Design review of an antibody Fv against Cx9C motif-containing protein 4

The starting design was an antibody Fv that sat across the helices and an adjoining loop of mitochondrial Cx9C motif-containing protein 4 from Ophiocordyceps australis. All structures and effects on binding described here were computed predictions, not measurements.

Target sequence: MTKDSPRSDVDAQPPCHPRACAIQNCLVSNNYNEAKCQAAVRALYDCCDAFYERYGNDASTPSCPMASLLQLKMRQLNKQN

Starting design: VH: EVQLVESGGGLVQPGGSLRLSCATSGYTLNEWYLHWVRQAPGKGLEWVASIFTPVEAANYNQRFKGRFTISLDKSKRTAYLQMNSLRAEDTAVYYCASEDRDGESYWGQGTLVTVSS VL: DIQMTQSPSSLSASVGDRVTITCRASQSDDDDDDDLVHWYQQKPGKAPKVLISYASYLQSGVPSRFSGSGSGTDFTLTISSLQPEDFATYYCQHESFFSVTFGQGTKVEIK

This is the structural model for those sequences.
Amino acid sequence: MTKDSPRSDVDAQPPCHPRACAIQNCLVSNNYNEAKCQAAVRALYDCCDAFYERYGNDASTPSCPMASLLQLKMRQLNKQN
Amino acid sequence: EVQLVESGGGLVQPGGSLRLSCATSGYTLNEWYLHWVRQAPGKGLEWVASIFTPVEAANYNQRFKGRFTISLDKSKRTAYLQMNSLRAEDTAVYYCASEDRDGESYWGQGTLVTVSS
Amino acid sequence: DIQMTQSPSSLSASVGDRVTITCRASQSDDDDDDDLVHWYQQKPGKAPKVLISYASYLQSGVPSRFSGSGSGTDFTLTISSLQPEDFATYYCQHESFFSVTFGQGTKVEIK
């Protein structure tokens, strides 16, 4: 597949920015129906997880919550699994 | 120290417009969300709008859709709430609040909007 | 859309009492389990102040007599020994990535 996974956007500038943009695009495309955009939120957090995995928890990007907050939000989001 | 200061409130007639400002200081790179929350006299807190700062994605309480617009000017470190077609029931104190990427929450002291003939 | 219902709407208690305020989240169409709930204190004429984040995380500078618990749809704020400065209105708030919903508030009056 030529489309990159959300995790490959750790190399974007700023890191994970395309995943944040995808949330905005999803909202616009779906008339701000938030339920249709949960996958875009998961994709951002997946990218953020990969970002901290690669660069360490002391790194930062404006597109991501800090590492400890990210883990809390991912655990809450992942209870559905 | 992070500070948020609202301004632009005042007396306005029904049908009028008003733009509120929320000046932020203390840092610019740690912002995550900015919200407008209002409180009518003697009533509870009501969410008005939010902006997700990395891409300036806005969302609204549906009660205000089409009348109120949130925006952000990162170069001025200021958020705005444009309020149109104001009604008496829009009389409230309007707060701005922010959440940073560490999960810390900051609130301004509010600005009063009075909509009266 | 999630709605938050607080109980009671108001209460009156003496200094030293244990006070419990509850908040119930409605189930949304999303069936989303990111029920991120926060508790706020608001004193007359002042902006709200966050006390508890994410159901149970006590915010910096908040006295340890405040605690929070709950998950799913039922959440509780507890004040273990009410103090005169705890006269205020308390709000729960649900957060999702896209929106915010406040409960209607619980007014705590101290004798």
């Amino acid at each position: 597949m030529t489309k990159d996974s959300p995790r490959s956007d750790v190399d974007a500038q700023p890191p994970c920015h395309p995943r944040a943009c995808a949330i905005q695009n999803c909202l616009v495309s779906n008339n701000y129906n938030e339920a249709k955009c949960q996958a875009a939120v998961r994709a951002l957090y997946d990218c953020c997880d990969a970002f901290y995995e690669r660069y360490g928890n002391d790194a930062s990007t404006p597109s991501c919550p800090m590492a400890s907050l990210l883990q809390l939000k991912m655990r809450q989001l992942n209870k559905q699994n | 120290e992070v500070q948020l200061v609202e301004s632009g409130g005042g007396l306005v007639q029904p049908g009028g417009s008003l733009r509120l400002s929320c000046a932020t200081s203390g840092y610019t790179l740690n912002e995550w969300y900015l919200h407008w929350v209002r409180q009518a006299p003697g009533k509870g807190l009501e969410w008005v709008a939010s902006i997700f700062t990395p891409v300036e994605a806005a969302n609204y309480n549906q009660r205000f859709k089409g009348r109120f617009t949130i925006s952000l000017d990162k170069s001025k470190r200021t958020a705005y709430l444009q309020m149109n077609s104001l009604r008496a029931e829009d009389t409230a104190v309007y707060y701005c609040a922010s959440e940073d990427r560490d999960g810390e929450s900051y609130w301004g002291q509010g600005t009063l909007v009075t909509v009266s003939s | 859309d999630i709605q938050m219902t607080q109980s009671p709407s108001s209460l009156s208690a003496s200094v030293g009492d244990r006070v419990t305020i509850t908040c119930r989240a409605s189930q949304s169409d999303d069936d989303d389990d990111d029920d991120l709930v926060h508790w706020y204190q608001q004193k007359p004429g002042k902006a709200p102040k966050v006390l508890i984040s994410y159901a149970s995380y006590l915010q910096s500078g908040v006295p340890s007599r405040f605690s929070g618990s709950g998950s799913g749809t039922d959440f509780t704020l507890t004040i273990s020994s009410l103090q005169p400065e705890d006269f205020a209105t308390y709000y729960c708030q649900h957060e999702s990535f896209f929106s915010v919903t406040f409960g209607q508030g619980t007014k705590v009056e101290i004798k």

Numbering runs sequentially along each chain and follows no antibody scheme. VH W32 and R101 held the target loop from T61 to M66, while CDR-H2 lay against target A20, C21 and Q24. VL F97 and F98 covered a hydrophobic patch around target I23 and V41, VL Y54 rested on target L69 and L72, and VL E95 formed a salt bridge with target K73.

In round 1, engineering VH A57Y into the binder gave the target a far looser predicted partner. The CDR-H2 alanine had rested against target Q24, and with tyrosine the complex could not be modelled reliably. There was probably too little room for a ring beside that helix.

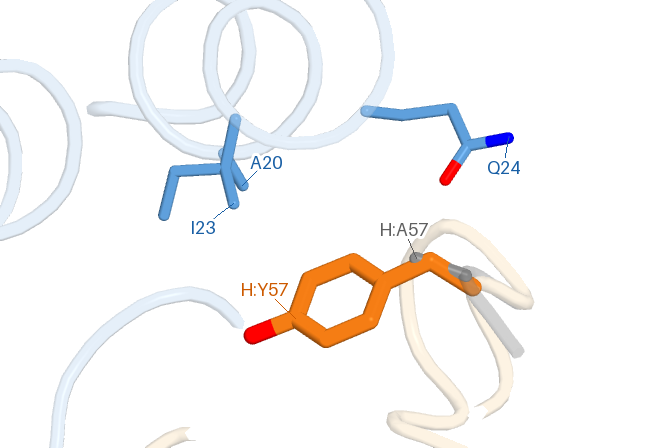
VH A57Y is shown near target A20, I23 and Q24, with the old side chain gray, the new one orange and the target's residues blue. Throughout, dashed lines are the polar contacts of just the one model drawn; the text follows the consensus of the predictions, so the two can differ.

In round 2, VL D32E was predicted to leave binding about unchanged, and the starting design remained the current lead. The CDR-L1 aspartate had grazed target Q38, L77 and Q80. The longer glutamate kept the charge and settled against Q80, to no evident benefit.

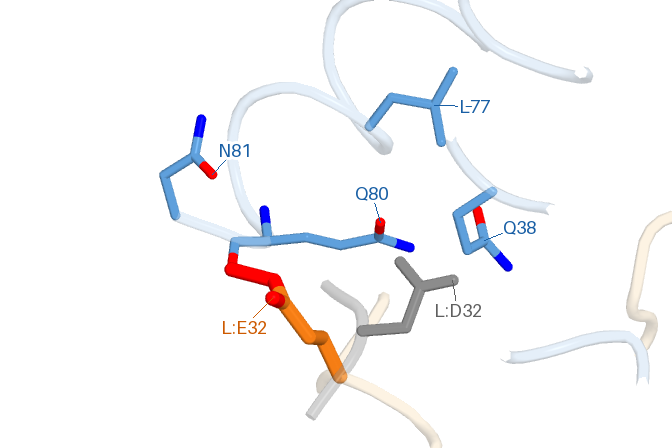
VL D32E is shown with target Q38, L77, Q80 and N81.

Round 3 tried VL D33K, and computed affinity improved over the current lead. The aspartate had only brushed target Q76, and the lysine only brushed Q76 and K79, so contacts did not explain the gain. Breaking up a run of aspartates may have eased repulsion within CDR-L1. The substitution was carried forward.

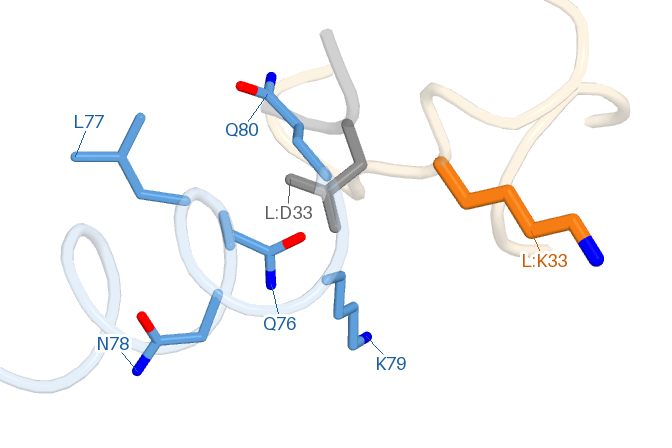
VL D33K is shown beside target Q76 through Q80.

VH P54A, in round 4, was a predicted loss for binding. Proline had pressed against target S63, whereas alanine only skimmed H17, P62 and S63. New contacts from VH F52 to target A20 and from VL D30 to target A35 did not compensate. The rigid proline ring may have both filled the space and shaped CDR-H2.

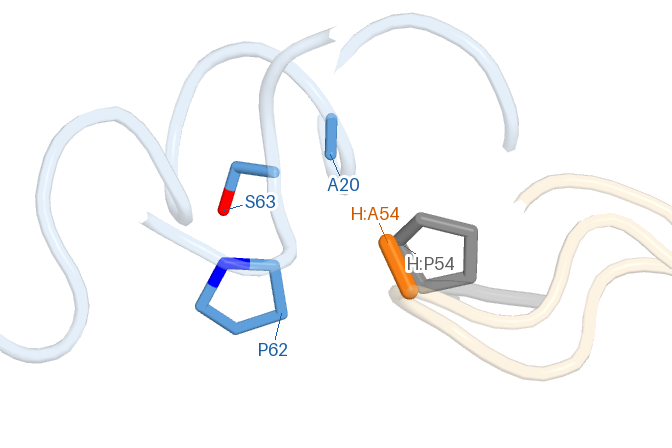
VH P54A is shown with target A20, P62 and S63.

The VH F52L variant of round 5 was expected to bind far more weakly than the current lead. Phenylalanine had made only glancing contact with target A20 and L44, and leucine kept no consistent contact. So small a change hardly accounted for the result, which suggested that the ring supported the surrounding binder loops.

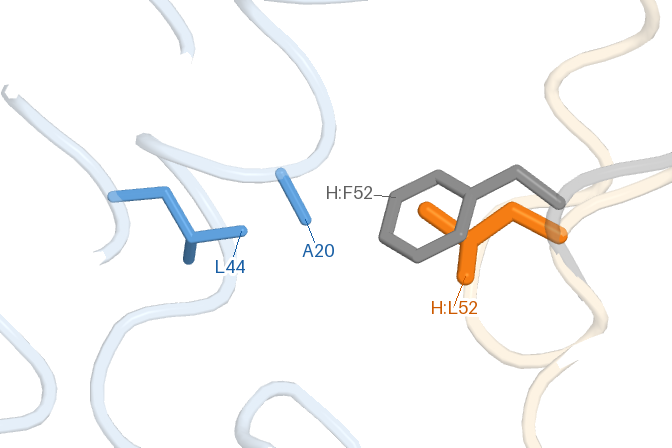
VH F52L is shown with target A20 and L44.

With VL F98R applied in round 6, predicted binding was greatly reduced. The CDR-L3 phenylalanine had lain among target I23, L27, E34, C37 and V41, and the arginine variant found no dependable placement. Burying a charge in this mostly nonpolar patch was probably too costly, even with acidic E34 nearby.

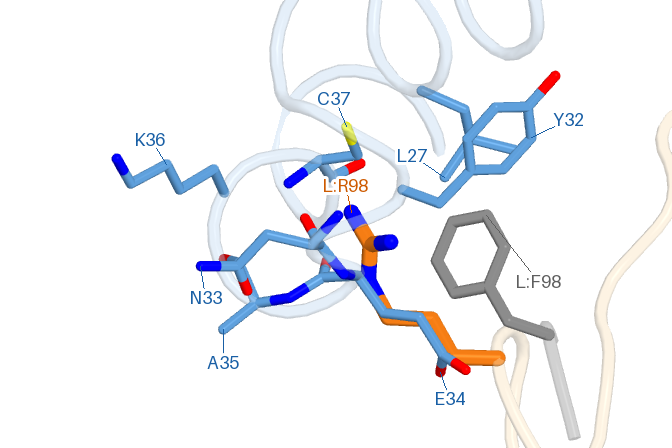
VL F98R is shown with the variant laid onto the earlier design's pose, near target L27, Y32, E34 and C37.

Building in VL D35S in round 7 made the Fv a looser partner in the prediction. The aspartate had formed a salt bridge with target K79 and a backbone hydrogen bond to Q76. Serine held neither, so this CDR-L1 charge appeared useful in a way that the one at VL position 33 had not.

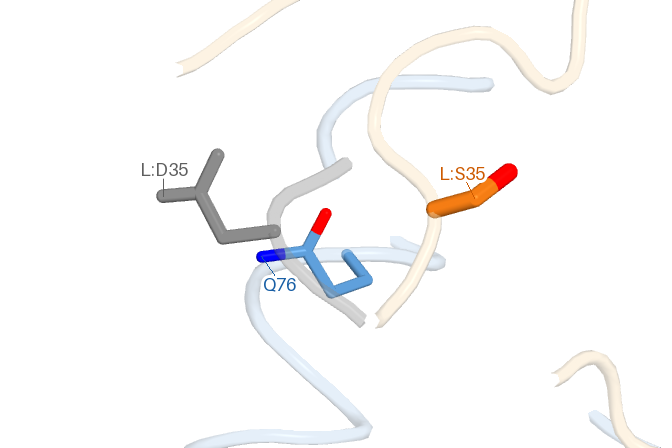
VL D35S is shown near target Q76, with the old binder laid onto the new pose.

Against the current lead, VL D34W in round 8 was predicted to make a poorer binder. Aspartate had leaned on target Q76, while tryptophan reached Q38, V41 and L77, and neighbouring VL D35 lost its backbone hydrogen bond to Q76. The bulky ring seemed to win its contacts by disturbing the loop's existing hold.

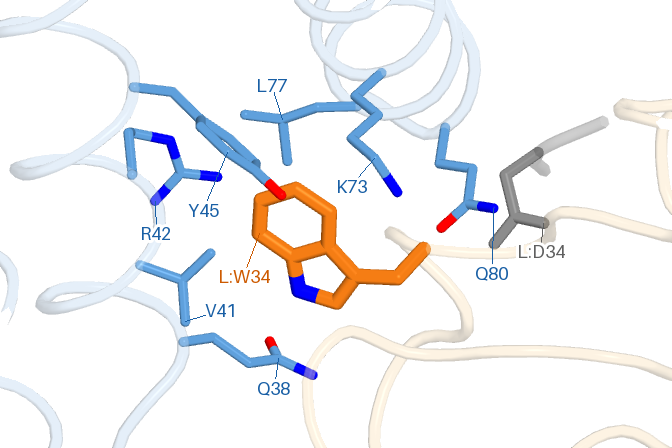
VL D34W is shown near target Q38, V41 and L77, with the old binder laid onto the new pose.

Round 9 introduced VL F97I, and affinity in silico declined steeply. Phenylalanine had spanned target I23, V41, L44 and Y45, but isoleucine yielded no trustworthy model of the complex. Hydrophobicity alone was apparently insufficient, perhaps because a shorter, beta-branched side chain could not match the ring's reach and shape.

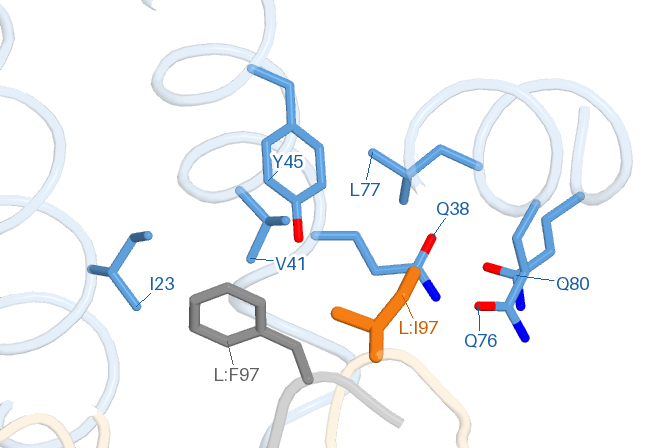
VL F97I is shown with target I23, Q38, V41 and Y45.

VL Y54D, in round 10, was a large loss for modelled binding. The CDR-L2 tyrosine had covered target L69 and L72, and with aspartate the binder's position became uncertain. A small charged group was presumably a poor cover for two leucines.

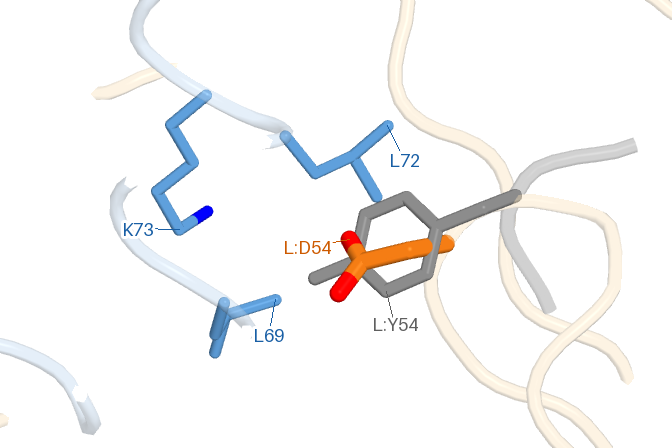
VL Y54D is shown with target L69, L72 and K73.

Round 11's VH R101W variant was expected to hold the target much more weakly. This CDR-H3 arginine had lain along target P62, C64, P65 and M66, hydrogen bonding to the backbone of T61 and C64 and pairing its own backbone with that of M66. Tryptophan gave no reliable binding arrangement, probably because its rigid ring could not reproduce arginine's reach and multiple hydrogen bond donors.

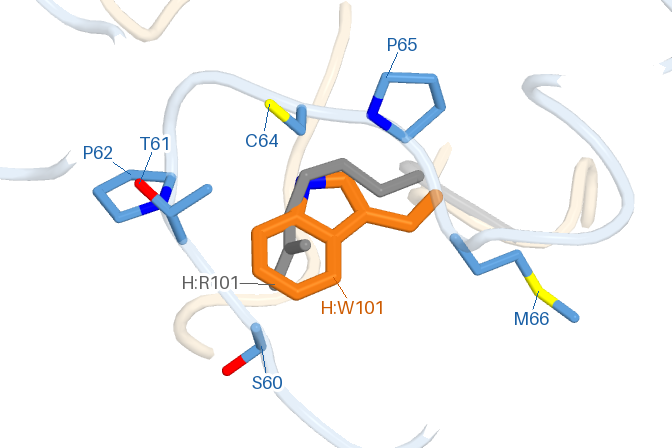
VH R101W is shown with target T61, P62, C64, P65 and M66.

With VL E95K in place in round 12, computed binding was reduced. The salt bridge to target K73 disappeared, the lysine found no lasting contact, and VL F97 came away from target Y45. Facing K73 with a like charge was the likely cause.

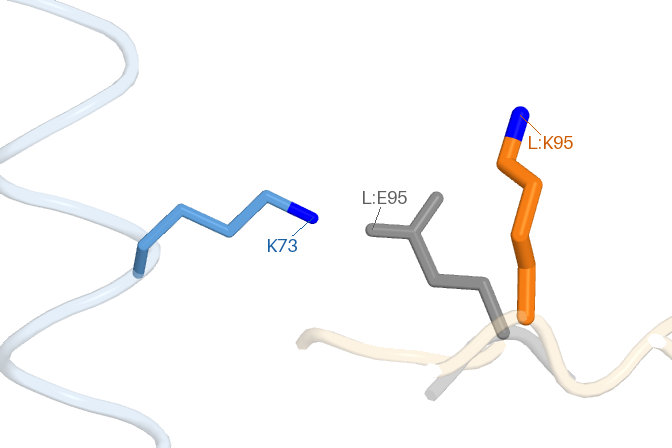
VL E95K is shown with target K73.

In round 13, engineering in VL F98L gave the target a tighter predicted partner. Leucine gave up the ring's packing against target I23, L27, E34, C37 and V41 and made a backbone hydrogen bond to E34. Elsewhere, VH V55 met target Q24, VH N59 met target Y32 and VH R101 gained a hydrogen bond to target S60, although VL F97 lost target Y45. A smaller side chain that, unlike arginine, stayed nonpolar may have let the whole Fv seat better. This variant, which also carried VL D33K, became the current lead.

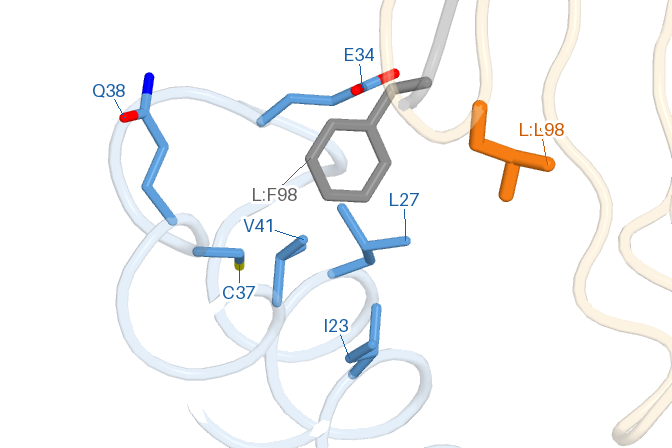
VL F98L is shown with target I23, L27, E34, C37 and V41.

In round 14, VH A58P was predicted to leave a poorer binder than the current lead. Alanine had lightly touched target Y32, proline lightly touched Q24 and Y32, and VL S96 gained a hydrogen bond to target E34. These contacts did not explain the decline, though proline may have strained the CDR-H2 backbone.

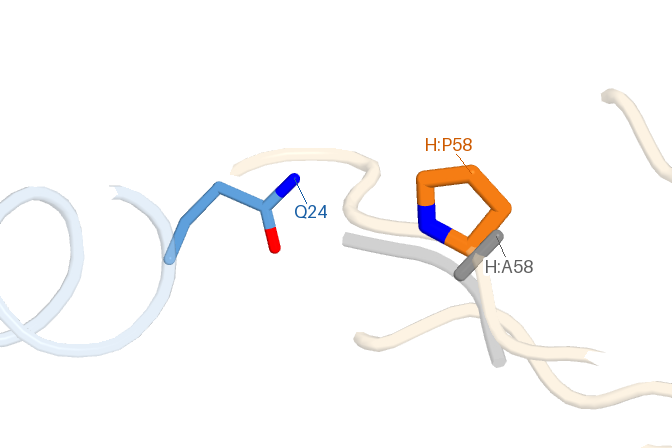
VH A58P is shown with target Q24.

Round 15 tested VL Y54F, whose computed affinity was on par with the current lead. Phenylalanine covered target L69 and L72 as tyrosine had, and the bond from VL S96 to target E34 appeared again. Together with the aspartate result, this suggested that the ring mattered and the hydroxyl was dispensable. Tyrosine was retained.

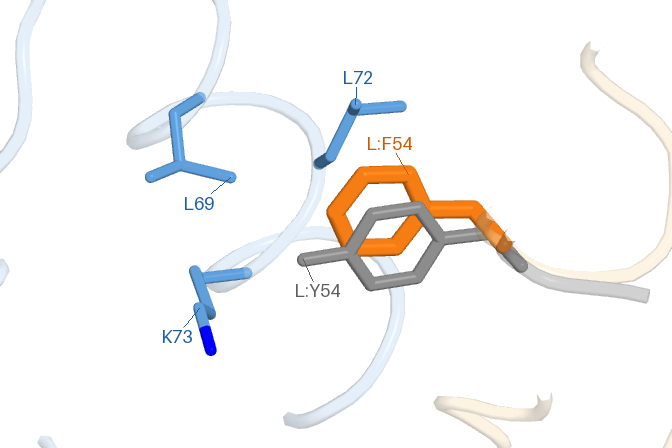
VL Y54F is shown with target L69, L72 and K73.

VH R101V, in round 16, was a large predicted loss. Valine made none of arginine's hydrogen bonds and merely grazed target C64, M66 and L69. VH W32 and P54 also left target S63, and VH V55 left Q24. New contacts from VH F52, VH K65 and VL S96 to target S63, N31 and E34, respectively, did not offset this. With both a large and a small hydrophobic replacement faring badly, arginine's hydrogen bonding looked central.

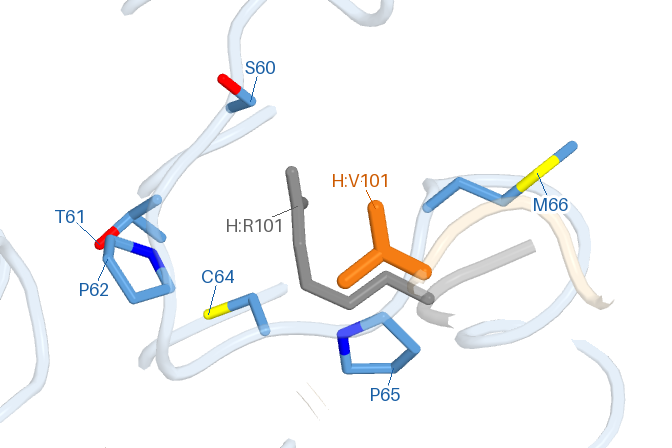
VH R101V is shown with target S60, T61, C64 and M66.

The VH W32Y variant of round 17 was expected to bind more tightly than the current lead. The CDR-H1 tyrosine preserved tryptophan's packing against target S63, C64 and P65 and added a hydrogen bond to the S63 backbone, a plausible source of the gain. VL S96 also bonded to target E34, but that bond had appeared in variants that did not improve. The substitution was kept.

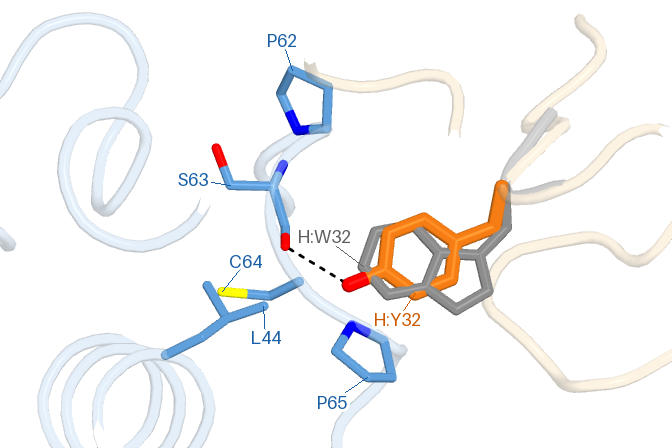
VH W32Y is shown with target P62, S63, C64 and P65.

The best design overall combined VL D33K, VL F98L and VH W32Y. It was predicted to bind far better than the starting design, and its interface was modelled with confidence.

Final design: VH: EVQLVESGGGLVQPGGSLRLSCATSGYTLNEYYLHWVRQAPGKGLEWVASIFTPVEAANYNQRFKGRFTISLDKSKRTAYLQMNSLRAEDTAVYYCASEDRDGESYWGQGTLVTVSS VL: DIQMTQSPSSLSASVGDRVTITCRASQSDDDDKDDLVHWYQQKPGKAPKVLISYASYLQSGVPSRFSGSGSGTDFTLTISSLQPEDFATYYCQHESFLSVTFGQGTKVEIK

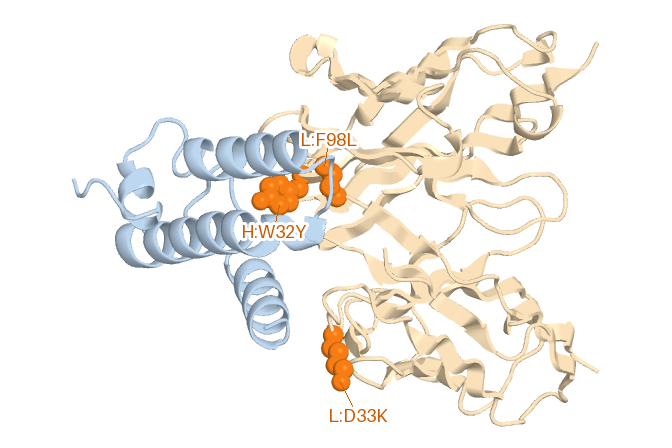
The whole final complex is shown with the target pale blue, the binder pale orange and the side chains that differ from the start as orange spheres.

The predictions favored a binder that met the target's S60 to M66 loop with both packing and hydrogen bonds, through arginine at VH 101 and tyrosine at VH 32, supported by proline at VH 54 and phenylalanine at VH 52. On the nonpolar helix surfaces, they favored phenylalanine at VL 97 against target I23 and V41, the smaller leucine beside it at VL 98, and tyrosine or phenylalanine at VL 54 over target L69 and L72. Acidic residues at VL 95 and VL 35 suited target K73 and K79, while lysine was preferred to aspartate at the peripheral VL 33. The predictions argued against putting charge on the hydrophobic patches, removing either salt bridge, replacing VH R101 with a hydrophobic residue, adding large rings at VH 57 or VL 34, and placing proline at VH 58.